An arginine sits on a helix of the Tox-REase-5 domain-containing protein from Burkholderiaceae, offering a binder both a long hydrocarbon stem and a positively charged tip. It belongs to a helical site that also displays aromatic rings, alanines and aspartates. Our binder is a 123-residue nanobody, and we compare each mutant with the baseline, the best design so far. All structures and binding effects here come from prediction rather than measurement.

Target sequence: MNPEPRRYQARITGFEYGIVTNGQGRETSQGWNMEWAWLGTDFDGFQPSQCLLQEAKGNYDQFIGADDKPKPFFVGFKRMADQIFDQGTTVRANPPARLTWYFQTPKTREYMISTLRAAGVPSVNQP

Starting nanobody: QVQLVESGGGLVQAGGSLRLSCAASGSLNDILLMGWYRQAPGKERELVAAILKLGFTKYADSVKGRFTISRDNAKNTVYLQMNSLKPEDTAVYYCNFRDLSGTDYDPIVYEYWGKGTPVTVSS

Predicted starting complex, target first:
């Protein structure tokens, strides 16, 4: 995971993360974040007092073209759609668990909002 | 007021193919998802395939590579091409639409189901 999405995920969830730097002191994509596995499905975070499972997405705006369509060969939105559906299904089958998707940027959320709503998954912009 | 009408079910031998169709009538606003579920006797209803407004598809593991979902937005119709059918595919197949209505500030998603179309795959 790239450094900025890794930091955003940690900020939203409060989970630990690791940094790997190159020889110039810059963070690399080899860093890591803690995840929460629940009922065979991974989530970025969990808030036990609220029974709230969390998924955090950083800035994907660069992969949305000027016509609001994804750039060719980018598969990240398909992967996101699969997560939304799988997580939504798991959470709906297990009340009182709840799920919220957190987006760093409005454009990424707006692109995925029809998928989130189709799966019954609430979402917010939270920089 | 909204009715979903399935067609294309029936009896087929193992290894055969069927094409299911489901068309919506009535006023729909913004169909976010069209899908197919199935229920065999004594079993829970399970997802078979879904296609989202943006074109992303989801398949049950048991049907991947054999079934193909597609949609025609102009006709408010979803299709399920079922190839290499197995006796385990025997079930009643239900179409499901999820339609967005309300406002941007108070969106409401309505879920509609068809009456089901039986599919029997004989060995």
């Amino acid at each position: 995971m790239n450094p900025e999405p890794r930091r955003y995920q940690a900020r939203i969830t409060g989970f630990e993360y690791g940094i790997v730097t190159n020889g110039q002191g810059r963070e690399t994509s080899q860093g890591w974040n803690m995840e929460w596995a629940w009922l065979g499905t991974d989530f970025d975070g969990f808030q036990p007092s609220q029974c709230l499972l969390q998924e955090a997405k950083g800035n994907y705006d660069q992969f949305i073209g000027a016509d609001d369509k994804p750039k060719p060969f980018f598969v990240g939105f398909k992967r996101m759609a699969d997560q939304i559906f799988d997580q939504g299904t798991t959470v709906r089958a297990n009340p009182p668990a709840r799920l919220t998707w957190y987006f760093q940027t409005p454009k990424t959320r707006e692109y995925m909002i029809s998928t989130l709503r189709a799966a019954g998954v609430p979402s917010v912009n939270q920089p | 007021q909204v009715q979903l009408v399935e067609s294309g079910g029936g009896l087929v031998q193992a290894g055969g193919s069927l094409r299911l169709s489901c068309a919506a009538s009535g006023s729909l606003n913004d169909i976010l998802l069209m899908g197919w579920y199935r229920q065999a006797p004594g079993k829970e209803r399970e997802l078979v395939a879904a296609i989202l407004k943006l074109g992303f598809t989801k398949y049950a593991d048991s049907v991947k590579g054999r079934f193909t979902i597609s949609r025609d937005n102009a006709k408010n119709t979803v299709y399920l091409q079922m190839n290499s059918l197995k006796p385990e595919d025997t079930a009643v197949y239900y179409c499901n639409f999820r339609d967005l209505s309300g406002t941007d500030y108070d969106p409401i998603v309505y879920e509609y189901w068809g009456k089901g179309t039986p599919v029997t795959v004989s060995s």

Numbering runs sequentially along each chain, not by an antibody scheme. The arginine is target R117, met at the start by binder L32 in CDR1 and by P107 and V109 in CDR3. The binder's CDR2 covers a neighbouring patch that includes target F77, K78, F85 and Y111.

## Mutant 1: L32F+R98H

With L32F+R98H in place, the binder is predicted to fall far short of the baseline. Binder L32 rests against target S114, R117 and A118, while binder R98, in CDR3, hydrogen-bonds to the A118 backbone despite lying near the like-charged target R92. Phenylalanine may crowd the first spot, and histidine may be too short for the bond. The mutant has no reliable pose, so both ideas are inferences.

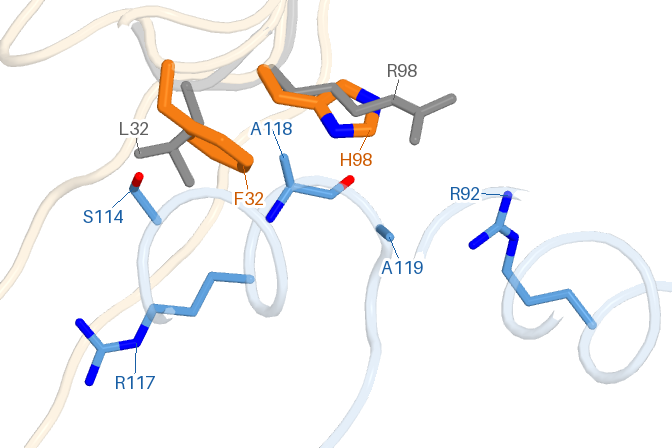
L32F+R98H is laid onto the baseline pose near target R92, R117 and A118, with old side chains gray, new ones orange and target residues blue. The close-ups each come from a single predicted structure, whose polar contacts are dashed; some don't hold up in repeat predictions, and the text doesn't count them.

## Mutant 2: L32F+K58F+R98T

L32F+K58F+R98T is a large predicted loss for binding. Besides altering the same two positions, it removes binder K58 in CDR2, which lies against target F85 and forms a salt bridge with D86. Phenylalanine cannot pair with that charge, though without a dependable pose we cannot assign the blame.

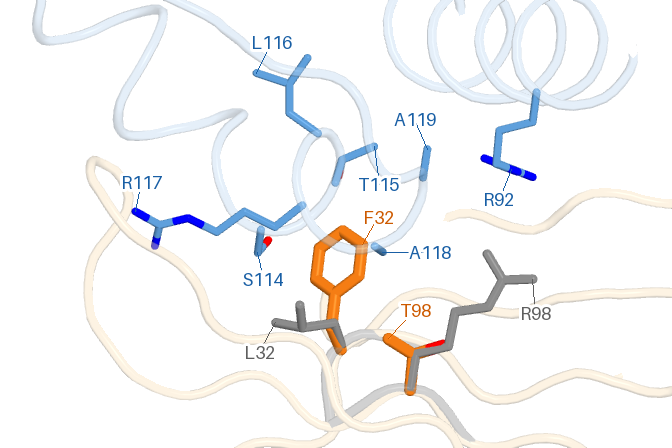
L32F and R98T are overlaid on the baseline pose beside target R92, S114, R117 and A118.

## Mutant 3: L33A+R98H

Put L33A+R98H on the binder, and computed affinity drops far below the baseline's. Binder L33 in CDR1 touches target A118, which alanine may be too small to reach. Histidine again puts the backbone hydrogen bond at risk, but the new contacts are unresolved.

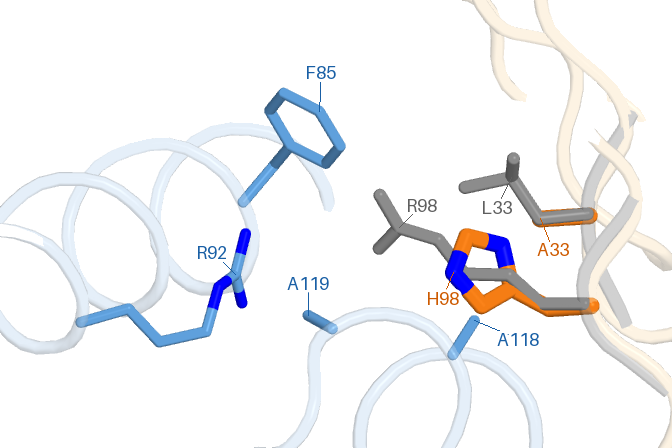
L33A+R98H is superimposed on the baseline pose with target F85, R92 and A118.

## Mutant 4: L33V+T57K+D104N

For the L33V+T57K+D104N mutant, we'd expect much weaker binding than the baseline's. Valine shortens the side chain facing target A118. Binder T57 in CDR2 makes a backbone hydrogen bond to target K78, so lysine there could bring two positive charges together. Binder D104 in CDR3 only grazes target R117. No trustworthy pose emerges to separate these effects.

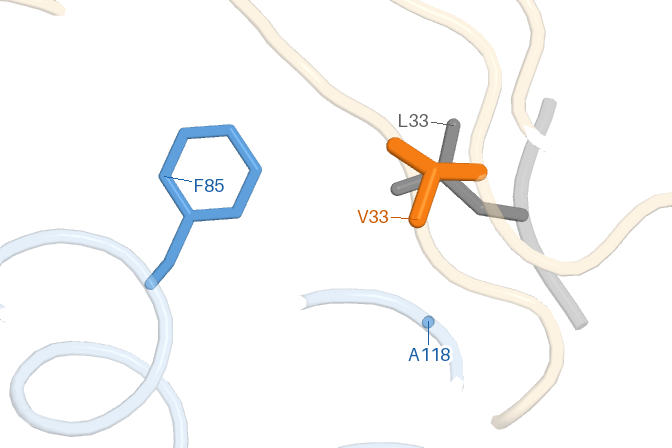
L33V is shown with target F85 and A118.

## Mutant 5: R98I+V109S

With R98I+V109S in place, the modelled binder badly underperforms the baseline. Isoleucine's side chain cannot hydrogen-bond to target A118, and serine offers less nonpolar surface to target R117 than valine does. Either change could matter, as the mutant's placement is uncertain.

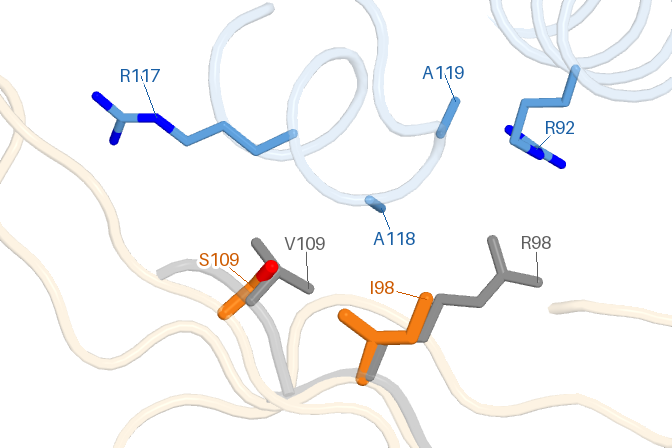
R98I+V109S is laid onto the baseline pose near target R92, R117 and A118.

## Mutant 6: L32N+K53Y+P107W

L32N+K53Y+P107W is computed to be a heavy loss for binding. Asparagine makes a hydrophobic contact position polar. Large rings replace binder K53 in CDR2, which skims target S114, and binder P107, which leans on target R117. Lost packing or crowding is plausible, but the model settles on no clear arrangement.

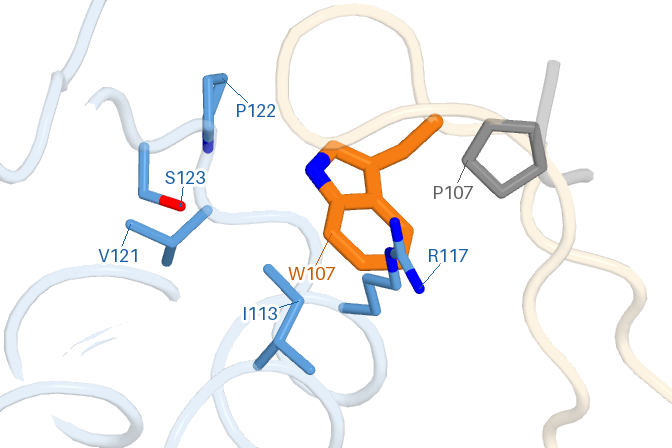
P107W is overlaid on the baseline pose among target I113, R117, V121 and P122.

## Mutant 7: L32N+F56Y

Introduce L32N+F56Y, and predicted affinity falls steeply from the baseline. Binder F56 in CDR2 nestles against target F77, K78 and A81, where an added hydroxyl might be costly to bury. The new pose is uncertain, however, and the loss of binder L32 could equally be responsible.

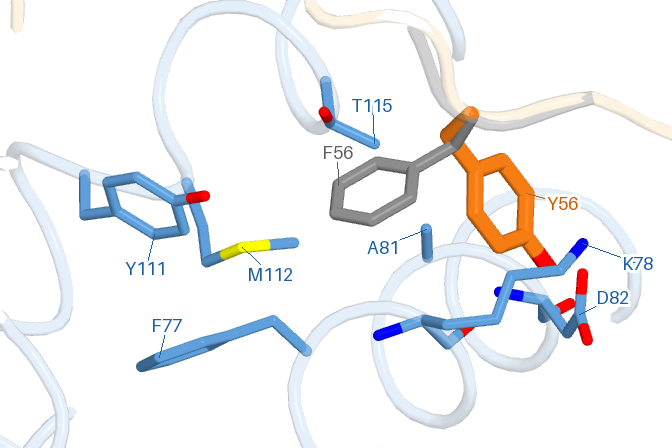
F56Y is superimposed on the baseline pose by target F77, K78, A81 and Y111.

## Mutant 8: L52F+F56Y+T57V

For L52F+F56Y+T57V, we'd expect binding far weaker than the baseline's. All three replacements lie in CDR2, where binder L52 contacts target T115. Valine could in principle keep the backbone bond to target K78, but the combined changes may distort the loop's fit. No reliable pose is available to check this, and the starting design remains the baseline.

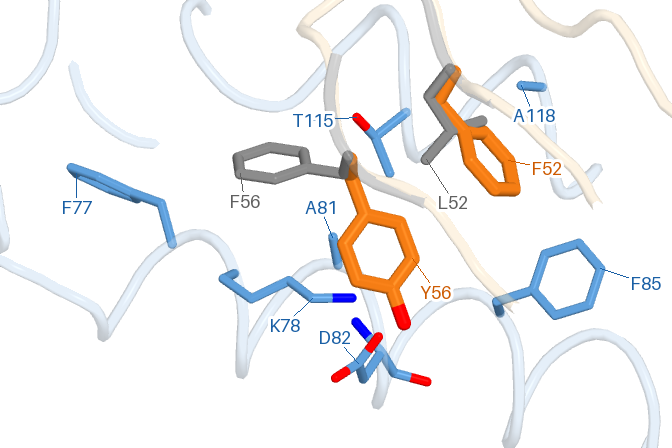
L52F and F56Y are laid onto the baseline pose with target F77, K78, F85 and T115.

## Mutant 9: K58R+D104Y

With K58R+D104Y in place, the binder is predicted to outperform the baseline. Binder R58 keeps lysine's contact with target F85 and now forms salt bridges with both D82 and D86, as suits arginine's broad, charged end. Where aspartate only brushed target R117, binder Y104 makes a backbone hydrogen bond to it and also hydrogen-bonds to target E110.

Elsewhere, binder L52 shifts from target T115 to F85, and binder K53 settles against target S114. Binder framework residue L47 leaves target F85, and binder R98 is no longer close to target R92. Either replacement may drive the gain, and both enter the new baseline.

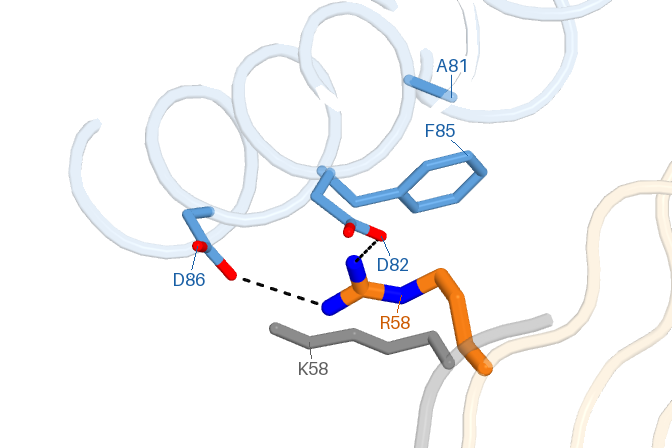
K58R is shown with target A81, D82, F85 and D86.

## Mutant 10: L33Y+L54I+L100D

L33Y+L54I+L100D is a predicted gain for binding. Binder Y33 keeps the contacts that leucine has in the baseline, with target F85 and A118, and binder I54 in CDR2 stays against target Y111. In CDR3, binder D100 trades leucine's packing against target R117 for a salt bridge.

That charge pairing is an appealing explanation, although no mutant isolates it. The gain comes even as binder F56 loses target A81, binder Y104 loses its backbone bond to target R117, and binder P107 eases away from that arginine. All three replacements join the baseline.

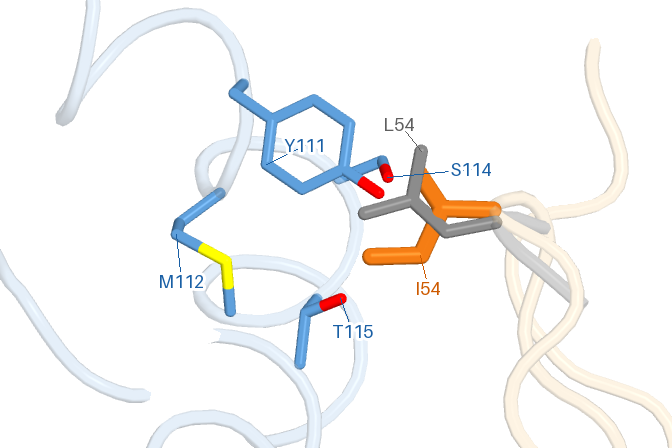
L54I is shown beside target Y111, M112, S114 and T115.

## Mutant 11: L52F+I54T+P107T

Add L52F+I54T+P107T, and computed affinity decreases relative to the baseline. Binder F52 reaches target T115 and A118 as well as F85, and binder T107 restores packing with target R117. Binder L47 and F56 gain contacts too. Binder T54, however, only skims target Y111, so the weakening of that hydrophobic contact may outweigh the additions.

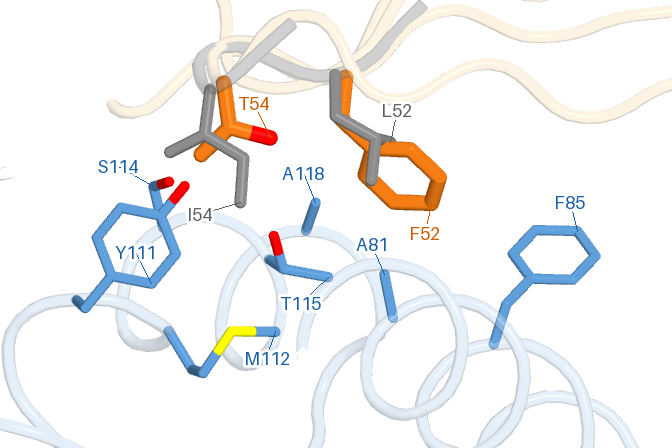
L52F and I54T are shown with target F85, Y111, T115 and A118.

## Mutant 12: L52F+K53R+F56W

For L52F+K53R+F56W, we'd expect binding to be much weaker than the baseline's. Binder W56 keeps target F77 and K78 and adds A81, Y111 and M112, while binder F52 adds target T115. Binder L47 regains target F85, and binder E111 forms a salt bridge with target R92. Against this, binder R53 loosens from target S114 and binder Y33 loses target A118. The contacts do not readily explain so large a drop.

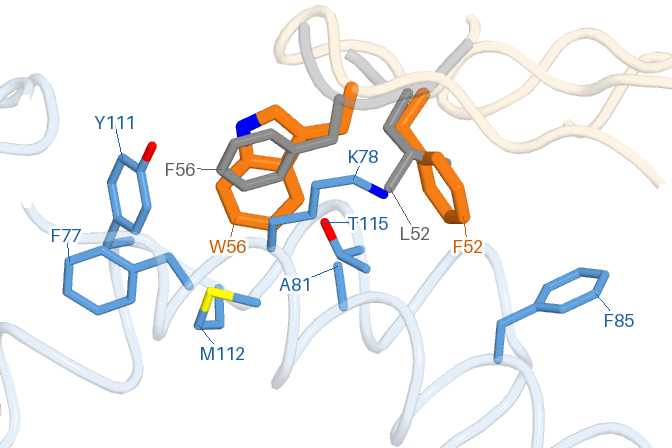
L52F and F56W are shown among target F77, K78, F85, Y111 and M112.

## Mutant 13: R98N+D100S

With R98N+D100S in place, the binder is expected to trail the baseline by a wide margin. Serine cannot form the salt bridge to target R117, and asparagine probably cannot reach the backbone of target A118. CDR3 may thus lose its neighbouring polar anchors, though the mutant cannot be placed with confidence.

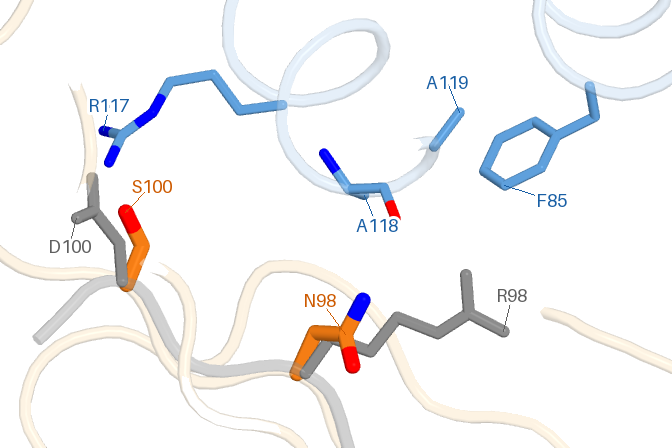
R98N+D100S is overlaid on the baseline pose near target F85, R117 and A118.

## Mutant 14: L52I+D100I+I108Y

L52I+D100I+I108Y is a severe loss for modelled binding. Binder I52 changes the shape presented to target F85, and binder I100 removes the charge paired with target R117. Tyrosine adds bulk at a CDR3 position that scarcely meets that arginine. The lost salt bridge is one suspect, but there is no firm pose, and earlier baselines accommodate a nonpolar leucine at position 100.

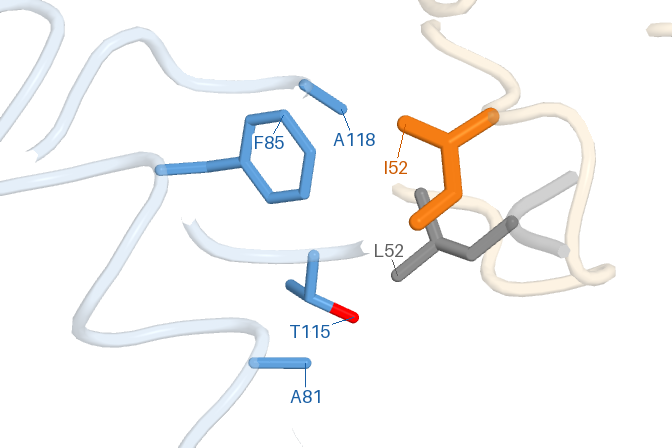
L52I is shown with target A81, F85, T115 and A118.

## Mutant 15: L32Y+T57D

Make L32Y+T57D, and predicted affinity sinks far below the baseline's. Tyrosine may fit less well than leucine against target S114, R117 and A118. Aspartate might seem a natural partner for target K78, but binder T57 bonds to it through the backbone, so loop shape may matter more than charge. The mutant's own contacts remain uncertain.

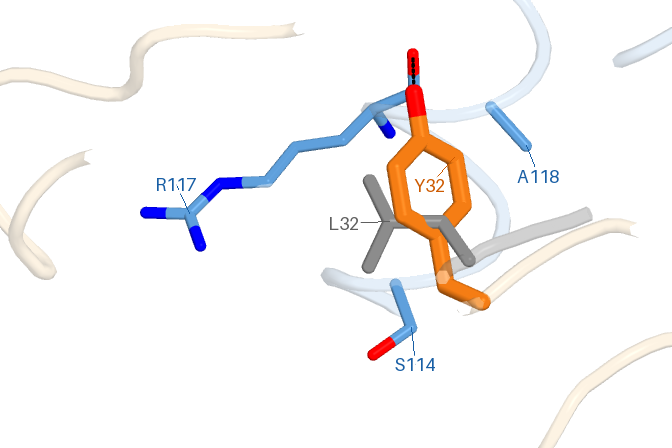
L32Y is shown beside target S114, R117 and A118.

## The resulting design

The best design is mutant 10, which carries L33Y+L54I+K58R+L100D+D104Y. It is predicted to bind far better than the start, with moderate confidence in its modelled interface.

Final nanobody: QVQLVESGGGLVQAGGSLRLSCAASGSLNDILYMGWYRQAPGKERELVAAILKIGFTRYADSVKGRFTISRDNAKNTVYLQMNSLKPEDTAVYYCNFRDDSGTYYDPIVYEYWGKGTPVTVSS

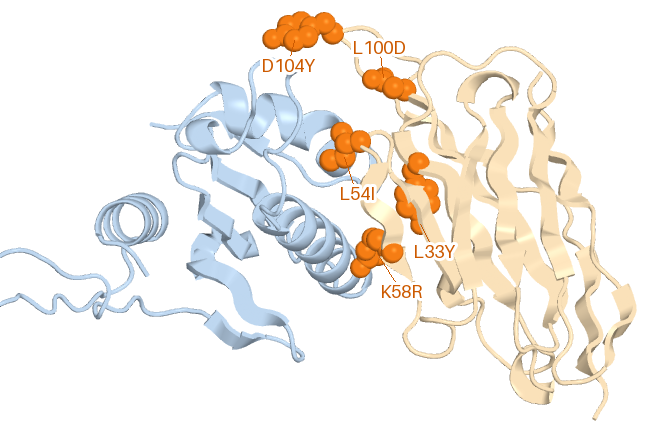
The whole final complex shows the target in pale blue and the binder in pale orange, with side chains that differ from the start as orange spheres.

The predictions favor a binder that combines complementary charges with well-fitted hydrophobic contacts. The charges are arginine at position 58, facing target D82 and D86, and aspartate at 100, facing target R117. For packing, binder L32 and V109 meet target R117, binder Y33 and L52 meet target F85, binder I54 meets target Y111, and binder F56 meets target F77 and K78. Binder T57 and R98 supply hydrogen bonds to target K78 and A118, respectively, and binder Y104 is favored in the company of R58.

The predictions disfavor every tested combination that replaces binder L32, L52, F56, T57 or R98, although those replacements never come alone. They suggest keeping the long hydrogen-bond donor at 98, avoiding small side chains at 33 and polar ones at 54, and resisting extra bulk at 32, 52 and 56, even where it adds contacts.